Side-chain replacements in an antibody Fv against SH3 domain-binding glutamic acid-rich-like protein

Target sequence: SCISLLVAGTSGIKKKQQDVLGFLEANKIGFEEKDIAANEENRKWMRENVPENSRPATGYPLPPQIFNESQYRGDYDAFFEARENNAVYAFLGLTAPPGSKV

Starting Fv, with VH and VL each numbered sequentially: VH: QVQLVQSGAEVKKPGSSVKVSCKASGGIIYFHPIGWVRQAPGQGLEWVGSVRSVIDDINYARKFQGRVTITADKSSNIAYMELTSLRFEDTAVYYCARIKEYYDFEDDRILFSHIRVWGQGTTVTVSS VL: QSALTQPPSASGSPGQSVTISCTGTYNDIDLYDYDSWYQQHAGKVPKLMIFEVRNRYSGVPDRFSGSKSGNTASLTVSGLQAEDEADYYCSSSDPVDDTFVFGGGTKLTVL

Modelled complex:
Amino acid sequence: SCISLLVAGTSGIKKKQQDVLGFLEANKIGFEEKDIAANEENRKWMRENVPENSRPATGYPLPPQIFNESQYRGDYDAFFEARENNAVYAFLGLTAPPGSKV
Amino acid sequence: QVQLVQSGAEVKKPGSSVKVSCKASGGIIYFHPIGWVRQAPGQGLEWVGSVRSVIDDINYARKFQGRVTITADKSSNIAYMELTSLRFEDTAVYYCARIKEYYDFEDDRILFSHIRVWGQGTTVTVSS
Amino acid sequence: QSALTQPPSASGSPGQSVTISCTGTYNDIDLYDYDSWYQQHAGKVPKLMIFEVRNRYSGVPDRFSGSKSGNTASLTVSGLQAEDEADYYCSSSDPVDDTFVFGGGTKLTVL
């Protein structure tokens, strides 16, 4: 599976994005970033793949938005909740390593 | 699930100050905008201001500029609203609120959408 | 001034439908899809009912619906029930000032 994070460069969301990225890196979870500010194809992909009930009527859902392949996993709030519940691998749609507490 | 729990009711004299606290559970205040809304007795809802701690972005409604200070403490997970030079018309219930944001690609910025979670409210009574 | 105007009151009998309007002074509601509706029972905290024009918040019955036409947003409560008696506030996001603007509120009475 390939984890994708939809991201933007604006300062208002960089810390949330860094928090998710840092967690993935610390746990050696592979991922790629898809910038939606400068890349029209990534914006189109986002609108095609984020469920309707997770999209604003105008504009875009707040980055970071997290996918496993094309399956939407959630936003920062969902990631944070999963981390508090020690359920991040399940949230990402991945199999946890033996003995994992995350 | 995020919950916001506010400090207890306060009775204050005109000219004094009040500081209301708002503690989050189930989420981190630092990463989310916290807003403040008040409601005077028998009146509607009125926006006071907000803080985005992550970028030190503080915004106060024009009516409160110069009298209100909104802060948040990352380590305690508590937001505060302090209102100074209290007047009788400041008697109200003060709510903290967690705000949901959206991304505006065209202007490359983060904007407010709606209030997702409300605190239980703190009654501030200003009387002599 | 960017005020939202609501009727001060509305009423209906159980089982009927009631619509509460919210009209912007400027084109805020027309231009943006970020109007929201909040319900407040007497002595209680407000709670989100509808966001982004028509999206029901989790746990809100489907008899509550939102819509807009031009610069007027509407909240419709169908199959009116006694517990729907409350104050209802519309709001709009002001993207220039990063603020919210609230309507004056509508007191809904169930007859």
């Amino acid at each position: 599976s390939c984890i994708s994070l939809l991201v933007a460069g604006t300062s208002g969301i960089k810390k949330k994005q860094q928090d998710v990225l840092g967690f993935l890196e610390a746990n050696k979870i592979g991922f790629e970033e898809k910038d939606i500010a400068a890349n029209e194809e990534n914006r189109k992909w986002m609108r095609e793949n984020v469920p309707e009930n997770s999209r604003p009527a105008t504009g875009y859902p707040l980055p970071p938005q997290i996918f496993n392949e094309s399956q939407y996993r959630g936003d920062y709030d969902a990631f944070f909740e999963a981390r508090e519940n020690n359920a991040v691998y399940a949230f990402l749609g991945l199999t946890a390593p033996p003995g994992s507490k995350v | 699930q995020v919950q916001l729990v506010q400090s207890g009711a306060e009775v204050k004299k005109p000219g004094s100050s009040v500081k209301v606290s708002c503690k989050a559970s189930g989420g981190i205040i630092y990463f989310h905008p916290i807003g403040w809304v008040r409601q005077a007795p028998g009146q509607g809802l009125e926006w006071v201001g907000s803080v985005r701690s992550v970028i030190d972005d503080i915004n106060y409604a024009r009516k409160f500029q110069g009298r209100v200070t909104i802060t948040a403490d990352k380590s305690s997970n508590i937001a505060y609203m302090e209102l100074t030079s209290l007047r009788f018309e400041d008697t109200a219930v003060y709510y903290c609120a967690r705000i949901k944001e959206y991304y505006d690609f065209e202007d490359d910025r983060i904007l407010f959408s709606h209030i997702r979670v409300w605190g239980q409210g703190t009654t501030v009574t200003v009387s002599s | 001034q960017s005020a939202l105007t609501q009727p001060p009151s509305a009423s209906g009998s159980p089982g009927q439908s009631v619509t509460i309007s919210c009209t912007g002074t400027y084109n805020d509601i027309d231009l943006y899809d970020y109007d929201s509706w909040y319900q407040q029972h007497a002595g209680k905290v407000p709670k989100l009912m509808i966001f982004e024009v028509r999206n029901r918040y989790s746990g809100v019955p489907d008899r509550f619906s939102g819509s807009k036409s031009g610069n007027t947003a509407s909240l419709t409560v169908s199959g009116l029930q006694a517990e729907d008696e409350a104050d209802y506030y519309c709001s709009s996001s002001d993207p220039v000032d990063d603020t919210f603007v609230f309507g004056g509120g509508t007191k809904l009475t169930v007859l």

All structures and effects described here were predicted by computation, and none was measured in an experiment.

1. The replacement VH E101S, in CDR-H3, was predicted to be harmful. It exchanged an acidic side chain for a small, neutral one. Neither the starting design nor the mutant could be placed reliably on the target, so no contact could explain the difference.

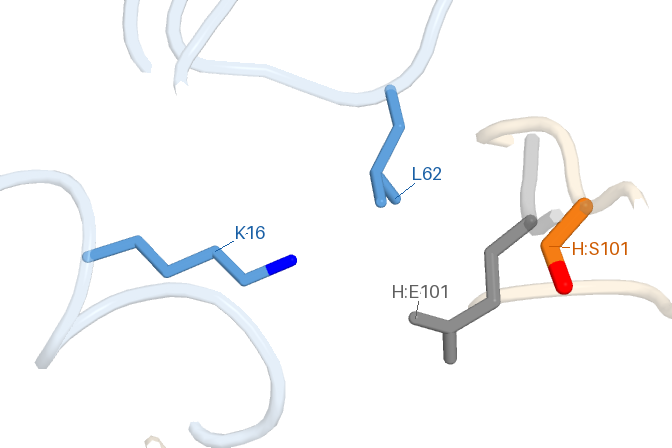
VH E101S is shown with target Lys16 and Leu62, with the old side chain in gray, the new one in orange and target residues in blue. Here and below, any dashes link polar atoms that lie close in one sampled model; a bond that most other predictions lack is treated as absent in the text.

2. VH Y103V, in the same loop, came out behind the starting design in the prediction. Valine is shorter than tyrosine and lacks its ring and hydroxyl, but with the binding mode still uncertain, the cause remained open.

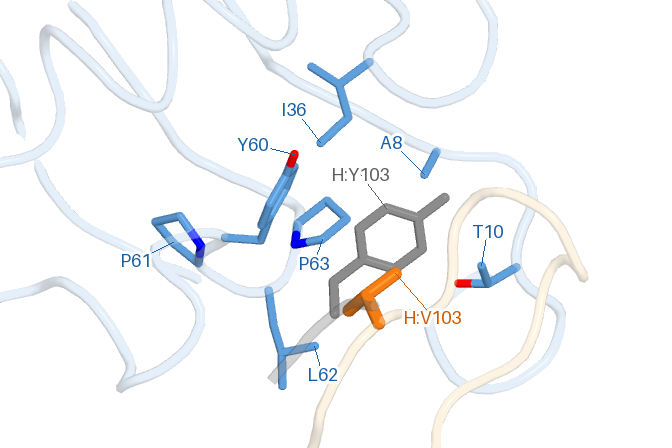
VH Y103V is shown with target residues including Ala8, Ile36, Tyr60 and Pro63.

3. With VH F31D, in CDR-H1, predicted binding was weaker than at the start. A hydrophobic ring had given way to a carboxylate, which is costly to bury, though there was no dependable model of the complex in which to check this.

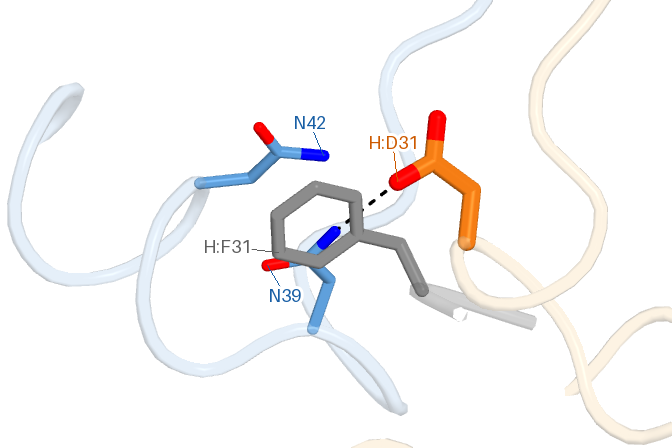
VH F31D is shown with target Asn39 and Asn42, with the old binder laid onto the new pose.

4. VH E101V was inferior to the starting design by the score. A small hydrophobic residue had thus fared no better than serine as an improvement on glutamate, and again no trustworthy contacts emerged.

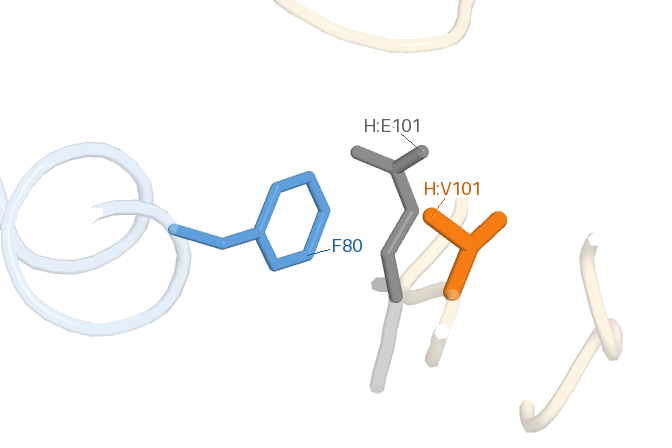
VH E101V is shown with target Phe80, with the old binder laid onto the new pose.

5. The VH Y103F mutant was predicted to bind more weakly than the starting design. Only the hydroxyl had been removed, which hinted that it mattered, but the unresolved binding mode revealed no partner for it.

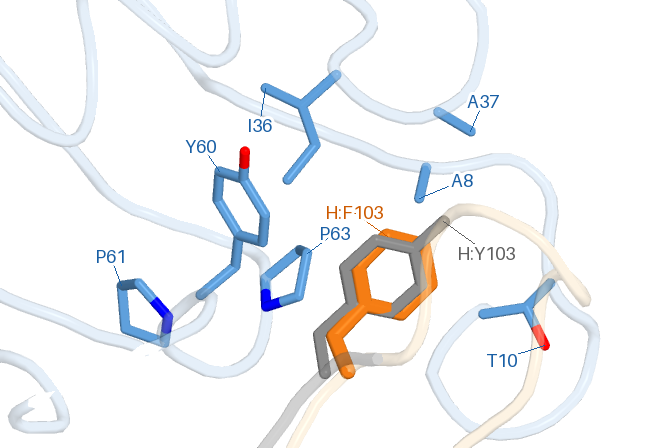
VH Y103F is shown with target residues including Ala8, Thr10, Ile36 and Tyr60.

6. VH I110V, in CDR-H3, was predicted to be helpful, and the mutant became the best design so far. The Fv now took up a credible position on the target, with VH Val110 resting against target Gly12 and Leu62. Valine is isoleucine less a methyl group, and the smaller side chain may have let the loop settle closer to these target loops.

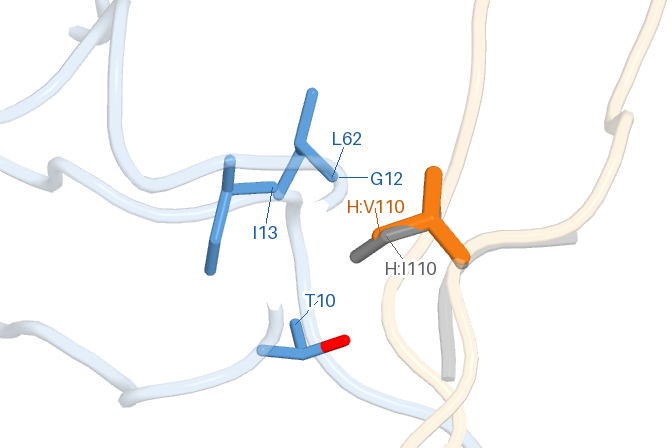
VH I110V is shown with target Thr10, Gly12, Ile13 and Leu62.

7. VH V54M in CDR-H2, together with VL E52W in CDR-L2, came out ahead of mutant 6 in the prediction, and both replacements were kept. VH Val54 had touched target Lys15, and the longer, flexible methionine reached Gly12 as well. VL Glu52 had met only target Pro56, whereas tryptophan spread across Ser54, Arg55 and Pro56, a stretch of loop likely to suit a broad, flat ring. VH Asp108 also gained a hydrogen bond to target Thr10. Wider packing plausibly explained the gain, but the share of each replacement was unknown.

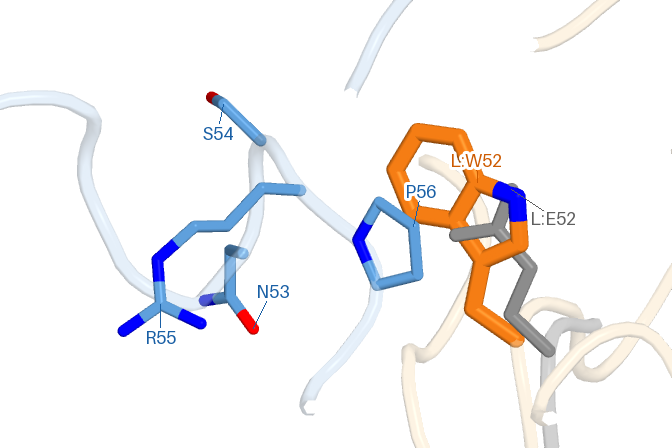
VL E52W is shown with target Asn53, Ser54, Arg55 and Pro56.

8. Combining VH Y103D and F105W made predicted binding much weaker than for the best design so far, mutant 7. VH Tyr103 had nestled among target Ala8, Ile36, Tyr60 and Pro63, its backbone hydrogen-bonded to that of Tyr60. VH Phe105 had lain against target Ala37, Arg43 and Tyr60. The mutant no longer had a well-defined binding mode. A charge in the largely hydrophobic site, a bulkier ring beside it, or both could have been responsible.

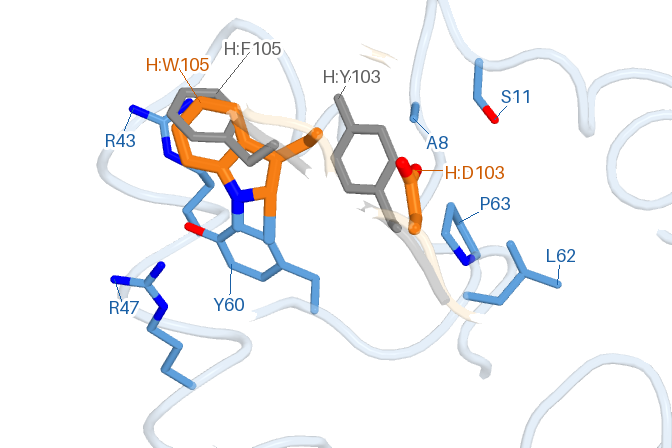
VH Y103D and F105W are shown with target residues including Ala8, Arg43, Tyr60 and Pro63.

9. VH E101K fell far behind mutant 7 in the prediction. VH Glu101 had leaned on target Leu62, and with lysine the Fv could not be positioned with confidence. That contact alone did not explain so large an effect. Since serine and valine had also been unfavorable in the starting design, the negative charge or the shape of glutamate may have helped to organize CDR-H3.

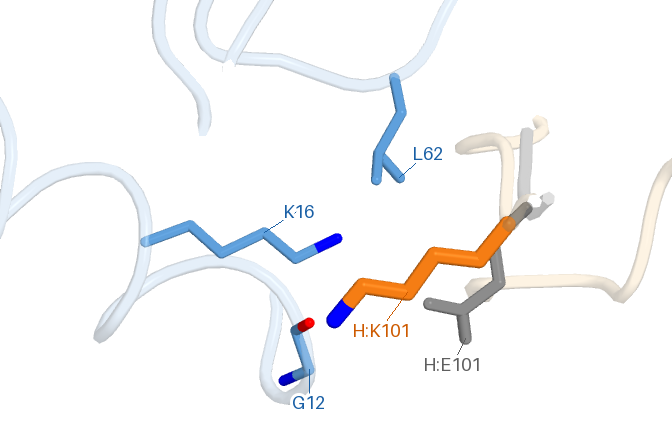
VH E101K is shown with target Gly12, Lys16 and Leu62, with the mutant laid onto the earlier design's pose.

10. VL D33S, in CDR-L1, was predicted to bind more tightly than mutant 7 and took over as the best design so far. VL Asp33 had been hydrogen-bonded to the side chain and backbone of target Thr58, which serine only grazed. The contacts therefore did not account for the gain. Possibly those bonds had not repaid the cost of stripping water from a carboxylate.

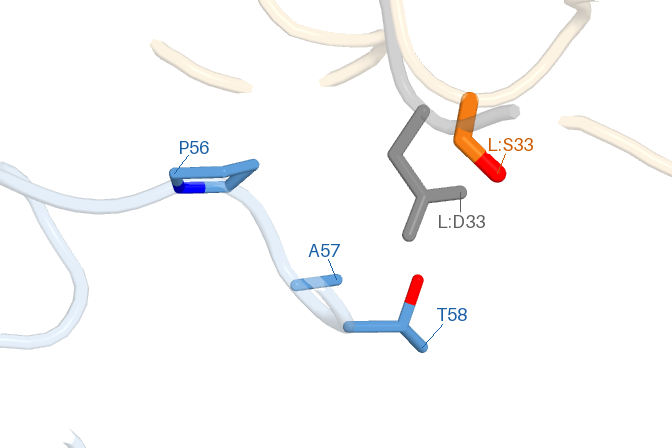
VL D33S is shown with target Pro56, Ala57 and Thr58.

11. The pair VH M54D and F105Y was inferior to mutant 10 by the score. VH Met54 had lain along target Gly12, Lys15 and Lys16, while aspartate merely brushed Gly12 and Lys15 and formed no salt bridge. VH Tyr105 kept the packing against target Arg43 and Tyr60 and added a hydrogen bond to Arg43, but lost Ala37. The lost packing may have outweighed the new bond, although the two replacements could not be judged separately.

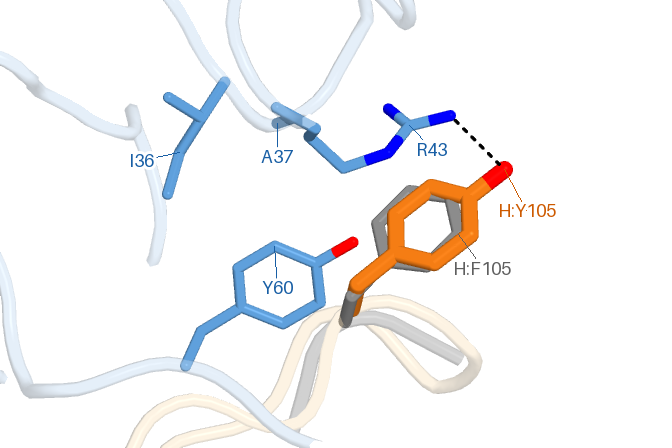
VH F105Y is shown with target Ile36, Ala37, Arg43 and Tyr60.

12. Restoring isoleucine with VH V110I was predicted to be harmful relative to mutant 10. VH Val110 had fitted against target Gly12, Ile13 and Leu62, and isoleucine touched Thr10 in addition. However, the hydrogen bond from VH Tyr30 to target Lys15 disappeared. In line with mutant 6, this suggested a snug site where extra bulk shifted other parts of the interface.

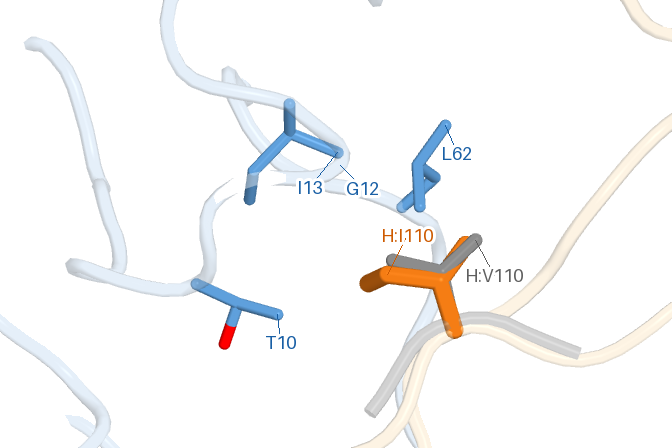
VH V110I is shown with target Thr10, Gly12, Ile13 and Leu62.

13. For VH Y30T, in CDR-H1, predicted binding was weaker than for mutant 10. VH Tyr30 had both packed against target Lys15 and hydrogen-bonded to it, whereas threonine made no lasting contact. Although it also carries a hydroxyl, threonine was probably too short to reach.

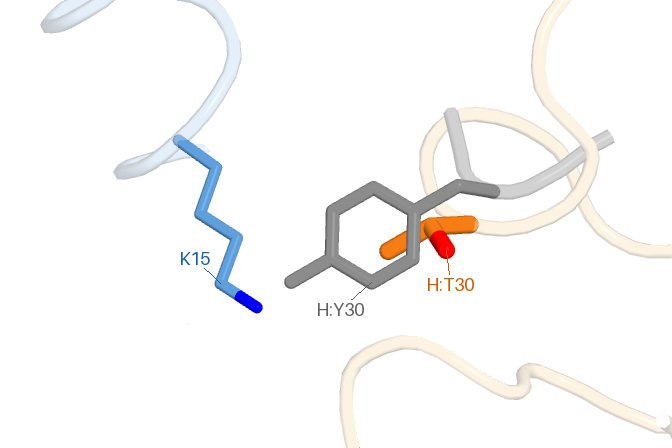
VH Y30T is shown with target Lys15.

14. The mutant carrying VL W52E and N55K was predicted to bind far more weakly than mutant 10. Going back to glutamate reduced the contact with target Ser54, Arg55 and Pro56 to Pro56 alone. VL Asn55 had hydrogen-bonded to the backbone of target Glu52 and Asn53, while lysine rested against Asn53 and bonded to the backbone of Arg55 instead. Either change, or both, could have loosened the hold of CDR-L2 on this loop.

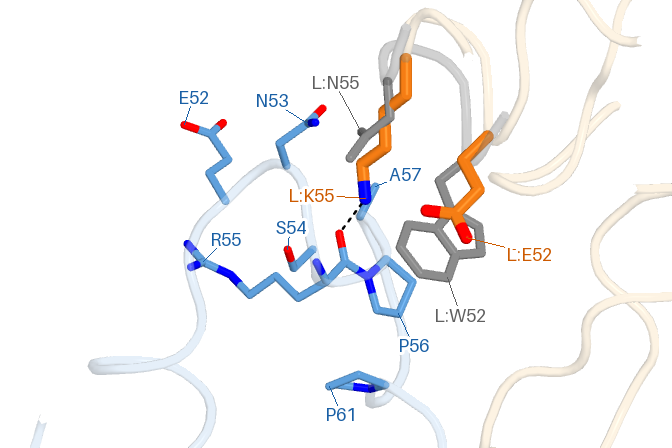
VL W52E and N55K are shown with target residues including Glu52, Asn53, Arg55 and Pro56.

The best design overall was mutant 10, which carried VH V54M and I110V with VL D33S and E52W. It came out far ahead of the start in the prediction, and its interface was modelled with moderate confidence.

Final sequence: VH: QVQLVQSGAEVKKPGSSVKVSCKASGGIIYFHPIGWVRQAPGQGLEWVGSVRSMIDDINYARKFQGRVTITADKSSNIAYMELTSLRFEDTAVYYCARIKEYYDFEDDRVLFSHIRVWGQGTTVTVSS VL: QSALTQPPSASGSPGQSVTISCTGTYNDIDLYSYDSWYQQHAGKVPKLMIFWVRNRYSGVPDRFSGSKSGNTASLTVSGLQAEDEADYYCSSSDPVDDTFVFGGGTKLTVL

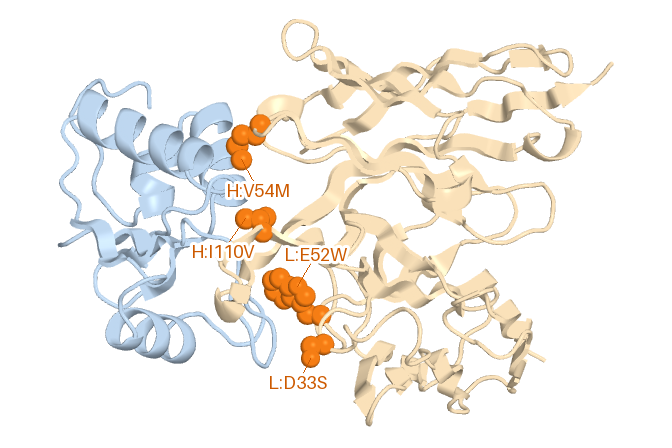
The final complex is shown with the target in pale blue, the binder in pale orange and the side chains that differ from the start as orange spheres.

Against this target, the predictions favored a CDR-H3 with tyrosine at VH 103, in the hydrophobic site formed by target Ala8, Ile13, Ile36, Tyr60 and Pro63, along with glutamate at VH 101 and a compact valine at VH 110. VH Phe105 covered target Ala37, Arg43 and Tyr60, but was only ever replaced in pairs. Around target Lys15 and Lys16, the favored side chains were long or aromatic: VH Tyr30, Phe31 and Met54. Target Asp77 formed salt bridges with VH Arg98, Lys100 and Arg116, and Asp75 with VH Lys100, though these positions went untested. Along the target loop from Glu52 to Thr58, the preferred combination was a broad ring at VL 52, a backbone-binding asparagine at VL 55 and a small, neutral serine at VL 33.

The predictions argued against extra bulk at VH 110, a short side chain at VH 30, and giving up VH Glu101 or Tyr103. Mutants that traded aromatic or hydrophobic side chains for acidic ones consistently fell behind, even near the target's lysines, and an added contact or hydrogen bond was no guarantee of stronger predicted binding.